# A nanobody against a TlpA family disulfide reductase

A tryptophan in a surface loop was the largest side chain at this site on a TlpA family protein disulfide reductase from Betaproteobacteria. Around it lay hydrophobic and charged loop residues and a short stretch of helix. All structures and binding effects described here were computed, not measured.

Target sequence: MAARAVALMVVALLWMPARAHAVAPGDLAPTFALPALDGGTVSLEAERGQVVWLDFWASWCAPCRQSFPWMAELQRRHGARGLRVLAVNVDVRSADARRFVARDPPPFAIALDPSGDLARRYAIRAMPTSVLIDPQGRVLAVHNGFRTTDTADLERRIERALDAAAGVADGATRR

Starting nanobody: DVQLQASGGGSVQAGGSLRLSCVASQNVSRFTTVGWYRQVPGSQRERVALIFLEIIDYAGSVEGRFTISRDNAKNSIYLQMNNLKPEDSAVYYCRAYRRSEYWGQGTQVTVSS

Predicted complex (target, then binder):
Amino acid sequence: MAARAVALMVVALLWMPARAHAVAPGDLAPTFALPALDGGTVSLEAERGQVVWLDFWASWCAPCRQSFPWMAELQRRHGARGLRVLAVNVDVRSADARRFVARDPPPFAIALDPSGDLARRYAIRAMPTSVLIDPQGRVLAVHNGFRTTDTADLERRIERALDAAAGVADGATRR
Amino acid sequence: DVQLQASGGGSVQAGGSLRLSCVASQNVSRFTTVGWYRQVPGSQRERVALIFLEIIDYAGSVEGRFTISRDNAKNSIYLQMNNLKPEDSAVYYCRAYRRSEYWGQGTQVTVSS
Repeated sequence: MAARAVALMVVALLWMPARAHAVAPGDLAPTFALPALDGGTVSLEAERGQVVWLDFWASWCAPCRQSFPWMAELQRRHGARGLRVLAVNVDVRSADARRFVARDPPPFAIALDPSGDLARRYAIRAMPTSVLIDPQGRVLAVHNGFRTTDTADLERRIERALDAAAGVADGATRR
Repeated sequence: DVQLQASGGGSVQAGGSLRLSCVASQNVSRFTTVGWYRQVPGSQRERVALIFLEIIDYAGSVEGRFTISRDNAKNSIYLQMNNLKPEDSAVYYCRAYRRSEYWGQGTQVTVSS
């Protein structure tokens, strides 16, 4: 009786709901499968093996509008090396996102999170927020906001993640 | 099934201040987006301010003059409007959203020169 009571208390403590803390380097990135703007599905798990630049954005967010041309260049320059840009939209009305991208359709996938449930799981605190994720689904970096003065450093971080991924893949293949 | 009651409008001279309140019939912390919109007759509603999770955004025309806040304990959303201008005259609506959209009935703000 005492051993079962102790086990139940320990199990209850382990089952307390973990409130989302801010996603941080070293964490497993919360997985998802969301509707795509173009009618398909965008899934983080489907991108295992790739380096992912996950970006949370909204059409009402002025720095988000500035980051889109830069992310388009990232996808074009690094896509063949295994970079996948995924942009998660949080507009309440997805028509606003569609109108935004119609002027210059991006070369990367847009996932729809109108409820904000995925943004909440990532505990984002700035718009945009970007998360660099390795091929195993672990967070390498979180970047809050967007400024053009940061882009060289951010691209160097992305290149280092791609280099590290290539080194692991080379080792596994050659062995 | 959620009701939003907006209040606090009125008439004020240019340069004055008003504070709008929006009381929800249910807990406002359940919504991922809350905000204030305004409308003049013959125009579409325009965004004034919103809170998405913990992120606040203002329309350029009101930035620096208006402050949105949320008080979860009082189930309330506020808009503090300072340095009011005649072009701020409109009906102001509060909005709350997560999976369903809810609007308040509006409160009139009139700013005279």

Numbering runs sequentially along each chain rather than following an antibody scheme. Every swap was made in the nanobody and compared with the parent, the best design up to that round.

## Round 1: Phe52→Gly

Phe52→Gly was predicted to weaken binding greatly. The CDR2 ring had rested against target Trp60, Val90, Gly116, Ala119 and Met127, and the variant had no reliable placement. Glycine probably left this hydrophobic patch unfilled.

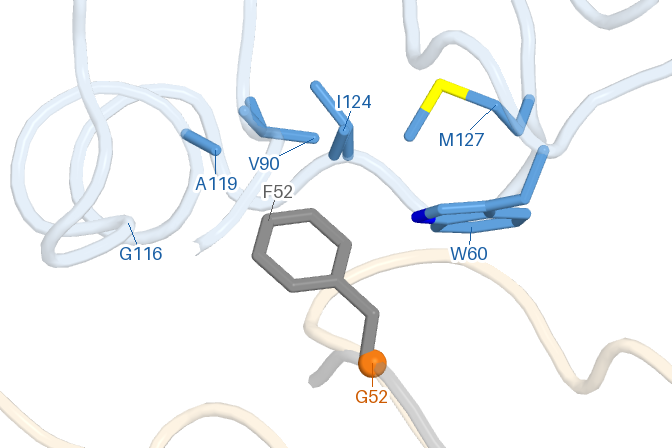
Phe52→Gly laid onto the parent's pose near target Trp60, Val90 and Met127, with the old side chain gray, the new residue orange and target residues blue. In every panel, a dashed line is a polar contact in that particular model; only those that persist from model to model count as bonds in the text.

## Round 2: Asp57→Leu

Asp57→Leu was predicted to be very harmful. The CDR2 aspartate had lain against target Trp60, and with leucine the binding mode became uncertain. A hydrophobic side chain might seem a natural partner for tryptophan, so that contact did not explain the result.

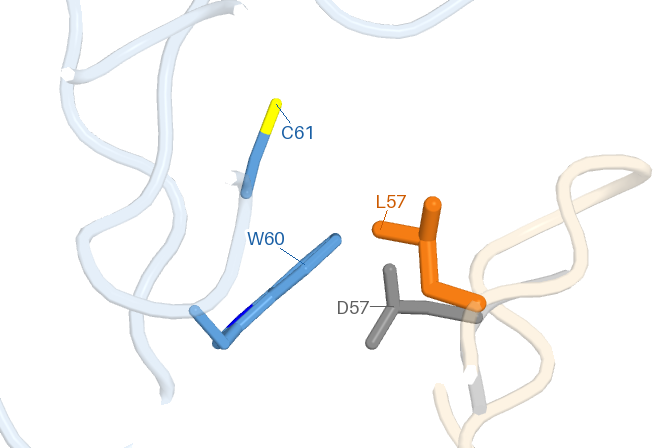
Asp57→Leu beside target Trp60 and Cys61.

## Round 3: Leu53→Phe/Ile55→Val

With Leu53→Phe/Ile55→Val, the nanobody was predicted to bind far more weakly. In CDR2, Leu53 had covered target Ala119 and Arg120, while Ile55 had met the loop from Ile124 to Met127. No dependable pose emerged. Added bulk at 53, lost bulk at 55 or both could have spoiled the fit.

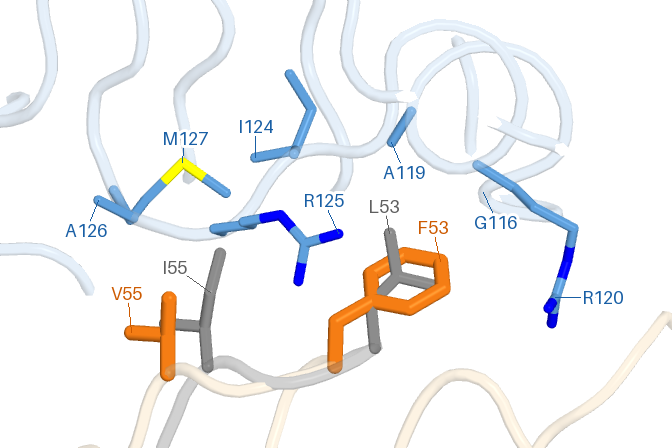
Leu53→Phe/Ile55→Val with target Ala119, Arg120 and Ile124 to Met127.

## Round 4: Thr32→Trp/Thr33→Ser

Predicted binding fell steeply with Thr32→Trp/Thr33→Ser. In CDR1, Thr32 had hydrogen-bonded to the backbone of target Ser115 and touched Gly116, and Thr33 had leaned on target Val92. The variant could not be placed with confidence. Tryptophan may have been too large, and serine lacked threonine's methyl group.

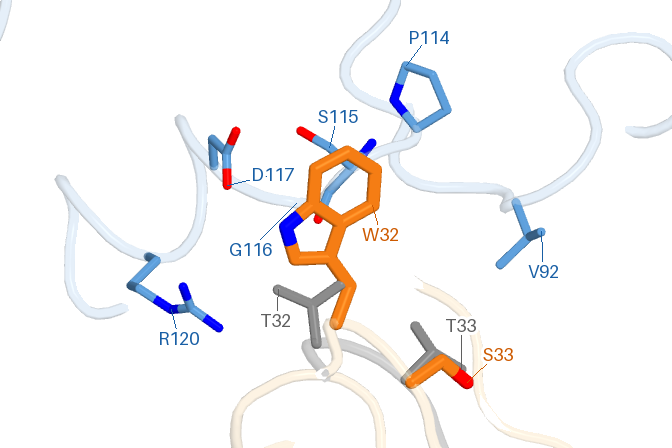
Thr32→Trp/Thr33→Ser laid onto the parent's pose near target Val92, Ser115 and Gly116.

## Round 5: Ile55→Thr

Ile55→Thr was predicted to be strongly harmful and left the pose unresolved. Threonine kept isoleucine's branching but was shorter and more polar, so it probably made a poorer cover for target Ile124, Arg125, Ala126 and Met127.

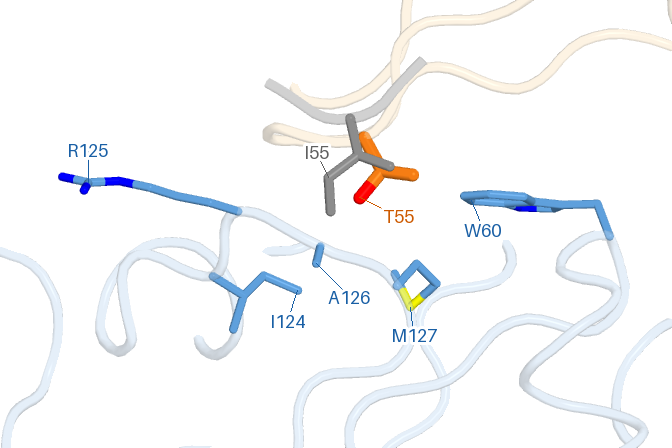
Ile55→Thr laid onto the parent's pose beside target Ile124 to Met127.

## Round 6: Thr32→Ile/Thr33→Val

Thr32→Ile/Thr33→Val was predicted to weaken binding. Both new side chains touched target Val92, and Ile32 still met Ser115, but the backbone hydrogen bond vanished. Nanobody Arg98 lost its salt bridge to target Asp117, while Phe52 and Arg95 lost contact with target Gly116 and Val92, respectively. Removing the hydroxyl at 32 was a plausible cause, though it was not tested alone.

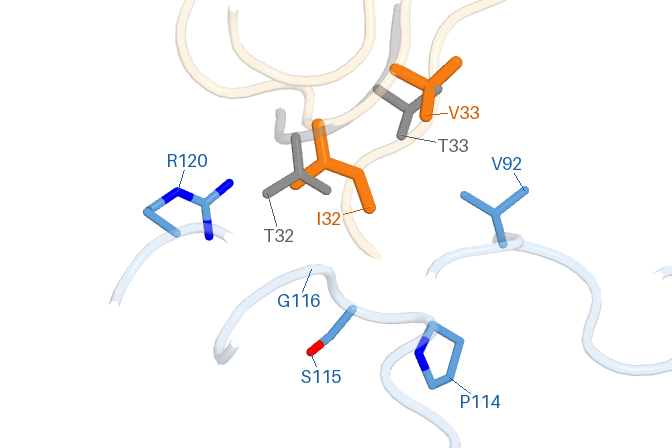
Thr32→Ile/Thr33→Val near target Val92, Ser115 and Gly116.

## Round 7: Ile55→Leu/Arg98→His

Much weaker binding was predicted for Ile55→Leu/Arg98→His, and no trustworthy complex formed in the model. Leucine changed the shape presented to the target's Ile124 to Met127 loop, while histidine replaced the CDR3 arginine that had paired with target Asp117. The two effects could not be separated.

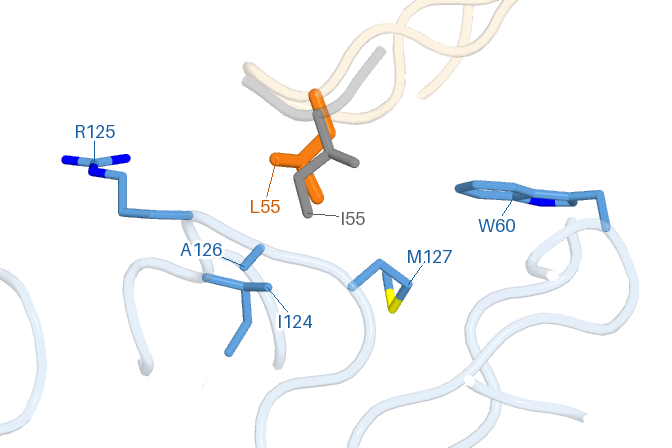
Ile55→Leu beside target Trp60 and Ile124 to Met127.

## Round 8: Thr32→Arg/Thr33→Tyr

The pair Thr32→Arg/Thr33→Tyr was predicted to be very harmful. The threonines had sat close to target Ser115, Gly116 and Val92, and their replacements gave no settled pose. Crowding was a likely reason, and arginine also brought positive charge near target Arg120.

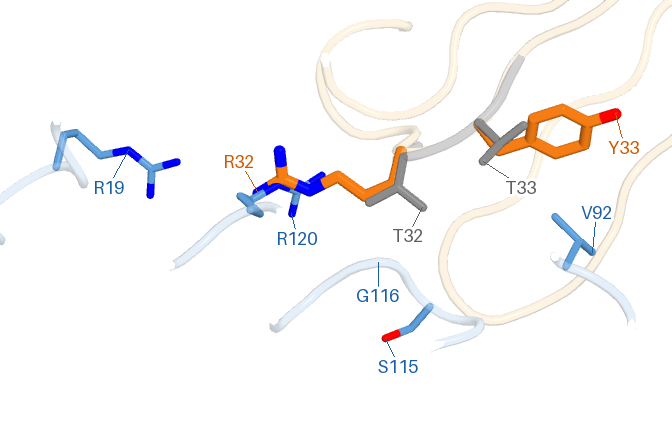
Thr32→Arg/Thr33→Tyr laid onto the parent's pose near target Val92, Ser115 and Arg120.

## Round 9: Asp57→Ile

Asp57→Ile was predicted to weaken binding sharply. As with leucine, the aspartate's contact with target Trp60 gave way to an uncertain binding mode. Its small size or polarity may have mattered, but the contacts did not show how.

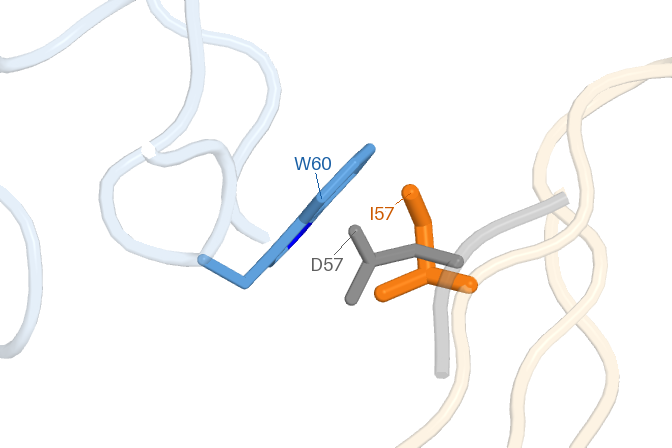
Asp57→Ile next to target Trp60.

## Round 10: Tyr97→Met

The Tyr97→Met variant was predicted to bind much more weakly. The CDR3 tyrosine had rested on target Val92, and the methionine design could not be positioned reliably. Methionine could in principle also cover a valine, so the reason remained unclear.

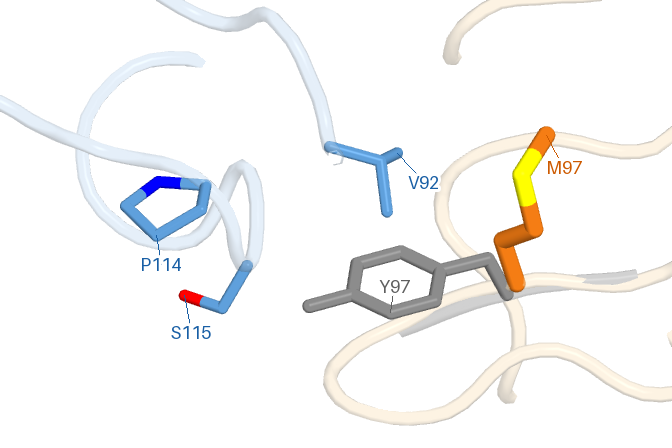
Tyr97→Met near target Val92, Pro114 and Ser115.

## Round 11: Glu54→Tyr/Ile55→Tyr

A large loss of binding was predicted for Glu54→Tyr/Ile55→Tyr. In CDR2, Glu54 had only grazed target Arg125, whereas Ile55 had lain along that loop. The pose became doubtful, perhaps because the rings did not fit or because a negative charge near the arginine was lost.

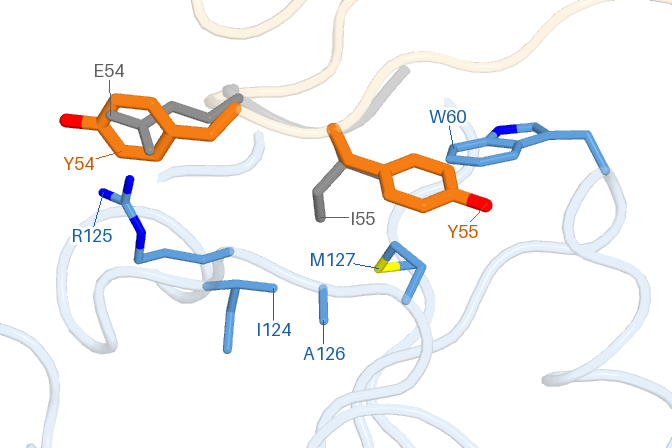
Glu54→Tyr/Ile55→Tyr by target Trp60 and Ile124 to Met127.

## Round 12: Arg98→Glu

Arg98→Glu was predicted to strengthen binding, and the variant became the parent. Arginine had formed a salt bridge with target Asp117 but sat near the like charge of target Arg120. Glutamate merely brushed target Ser115. Nanobody Arg99 also lost its bridge to Asp117, and Thr32 its contact with target Gly116. Relief of repulsion may have helped in this setting, but the contacts alone did not explain the gain.

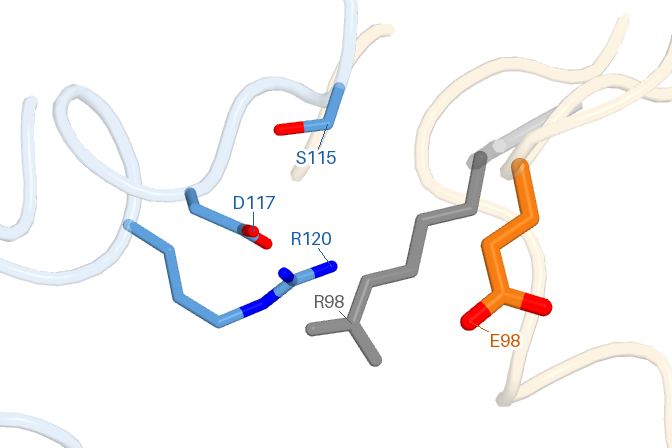
Arg98→Glu with target Ser115, Asp117 and Arg120.

## Round 13: Thr32→Asn/Arg95→Asn

Thr32→Asn/Arg95→Asn was predicted to be helpful and was carried forward. In the parent, Thr32 had hydrogen-bonded to the target's Ser115 backbone and Arg120. Asn32 kept these bonds and added bonds to the Gly116 backbone and Asp117, as suits an amide that can both donate and accept. In CDR3, Asn95 only skimmed target Val92 and removed a positive charge near target Arg93. Nanobody Tyr97 gained contact with Ser115, while Ile55 lost target Ile124. Either swap could have contributed.

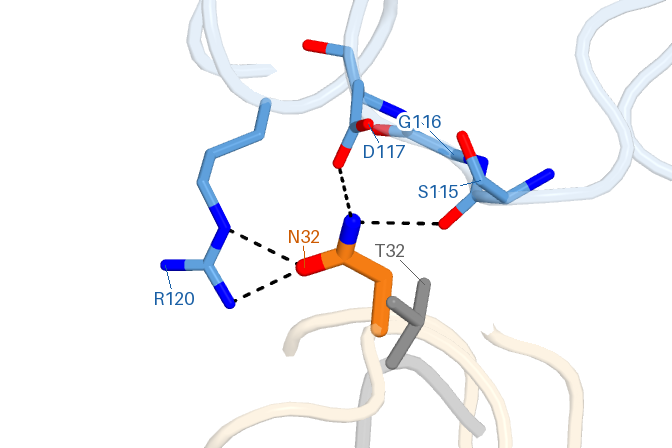
Thr32→Asn among target Ser115, Gly116, Asp117 and Arg120.

## Round 14: Thr33→Ile/Phe52→Ile

Thr33→Ile/Phe52→Ile was predicted to be harmful. The nanobody shifted to a different pose, with Ile33 on target Leu140 instead of Val92, and Ile52 on target Pro25 and Leu140 instead of the Trp60 patch. The move was consistent with the ring at 52 anchoring the original pose, although position 33 changed too.

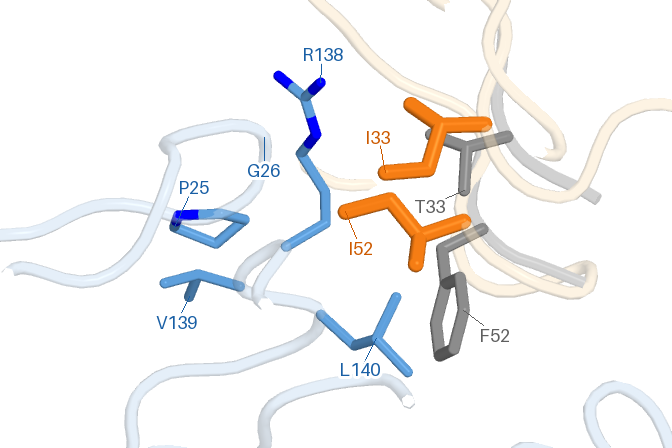
Thr33→Ile/Phe52→Ile near target Pro25 and Leu140, with the old binder laid onto the new pose.

## Round 15: Phe52→Tyr/Tyr97→Ser

Phe52→Tyr/Tyr97→Ser was predicted to weaken binding severely. Tyr52 touched the same target residues as phenylalanine, but brought a hydroxyl to a hydrophobic patch. Ser97 kept target Val92 and lost Pro114 and Ser115. Nanobody Asn32 also lost its hydrogen bonds to target Gly116 and Asp117, suggesting that one or both swaps disturbed the neighboring fit.

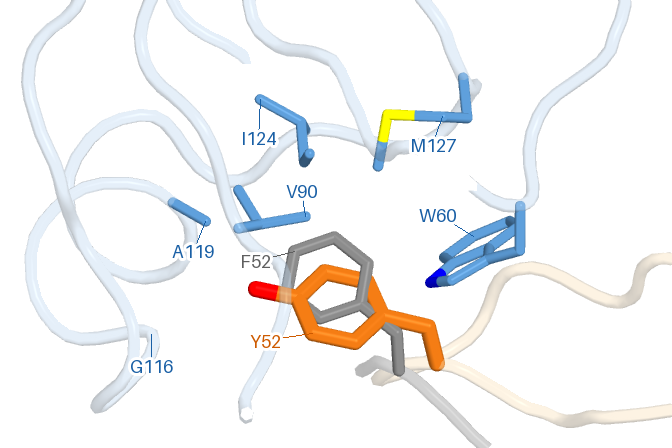
Phe52→Tyr among target Trp60, Val90, Ala119 and Met127.

## Round 16: Tyr97→Lys/Glu98→Arg

With Tyr97→Lys/Glu98→Arg, the design was predicted to bind more tightly, and it became the parent. Lys97 kept the contact with target Val92 but gave up Pro114 and Ser115. Arg98 restored the salt bridge to target Asp117, despite lying near Arg120 again, and framework Tyr37 gained a hydrogen bond to target Arg93. Since removing this arginine had helped in round 12, its value probably depended on its neighbors, now changed at 32, 95 and 97.

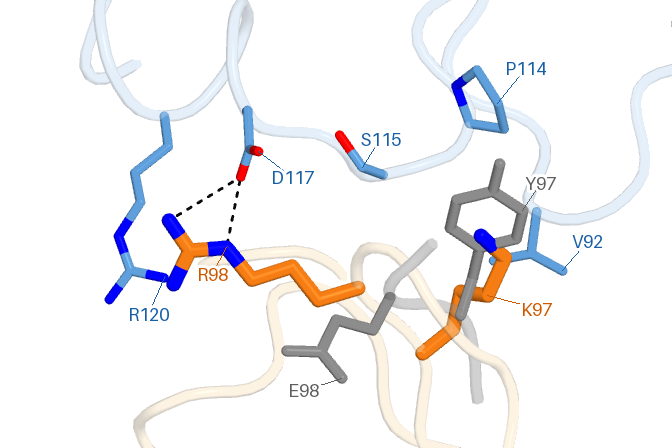
Tyr97→Lys/Glu98→Arg with target Val92, Asp117 and Arg120.

## Round 17: Ser100→Arg

Ser100→Arg was predicted to be harmless but no real help, so the parent was kept. Neither side chain at this CDR3 position made lasting contact with the target, which probably explained the indifference.

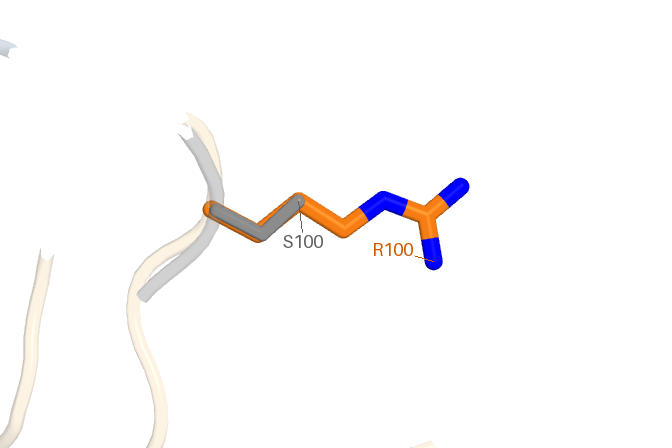
Ser100→Arg, with no target residue close enough to be drawn.

## Round 18: Ser29→Lys/Asp57→Ile

Ser29→Lys/Asp57→Ile was predicted to bind far more weakly. In CDR1, Lys29 grazed target Arg120 as serine had, and Ile57 still touched target Trp60. These unchanged contacts offered no explanation. Lysine may have added repulsion, but Asp57→Ile alone had already been very harmful in the round 9 prediction.

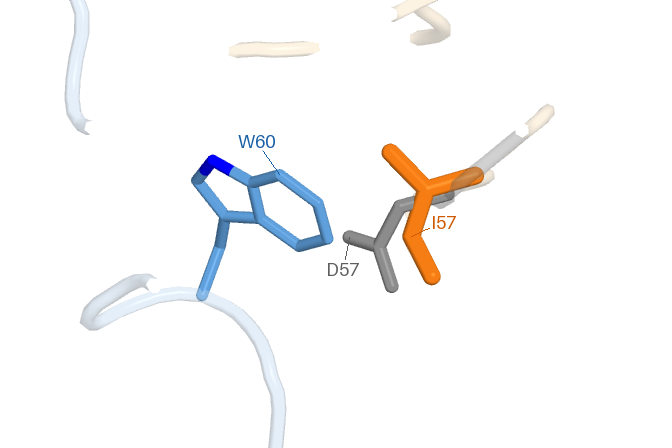
Asp57→Ile against target Trp60.

## The final design

The best design came from round 16. It carried Thr32→Asn/Arg95→Asn/Tyr97→Lys, with position 98 back at arginine. It was predicted to bind far more tightly than the start, with a confidently modelled interface.

Final nanobody: DVQLQASGGGSVQAGGSLRLSCVASQNVSRFNTVGWYRQVPGSQRERVALIFLEIIDYAGSVEGRFTISRDNAKNSIYLQMNNLKPEDSAVYYCNAKRRSEYWGQGTQVTVSS

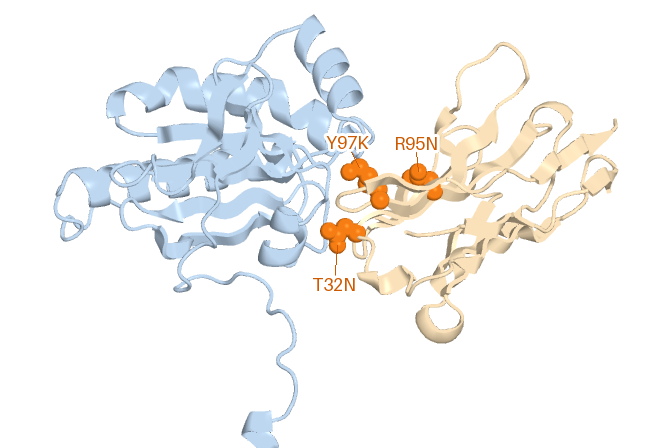
The final complex, with the target pale blue, the nanobody pale orange and side chains that differ from the start as orange spheres.

## What the target wants from a binder

The predictions favored a closely fitted hydrophobic core in CDR2: Phe52 on the target's Trp60, Val90 and Met127 patch, Leu53 over Ala119 and Arg120, and Ile55 along Arg125 to Met127. Nanobody Leu50 and Asp57 also flanked Trp60. Every variant that altered 52, 53 or 55 fared worse, though most carried a second swap.

Beside that core, the predictions favored a compact hydrogen-bonding residue at 32, with asparagine reaching the target's Ser115 backbone, Asp117 and Arg120. Thr33 and Lys97 covered target Val92, and Arg98 paired with target Asp117, although the preferred charge at 98 appeared to depend on context. With neutral Asn95 in place, target Arg93 was met by a hydrogen bond from nanobody Tyr37, a salt bridge from Glu101 and contact with Trp103.

The changes to avoid, as modelled, were removing the ring at 52, threonine at 55, leucine or isoleucine at 57, methionine at 97, and bulky or purely hydrophobic pairs at 32 and 33.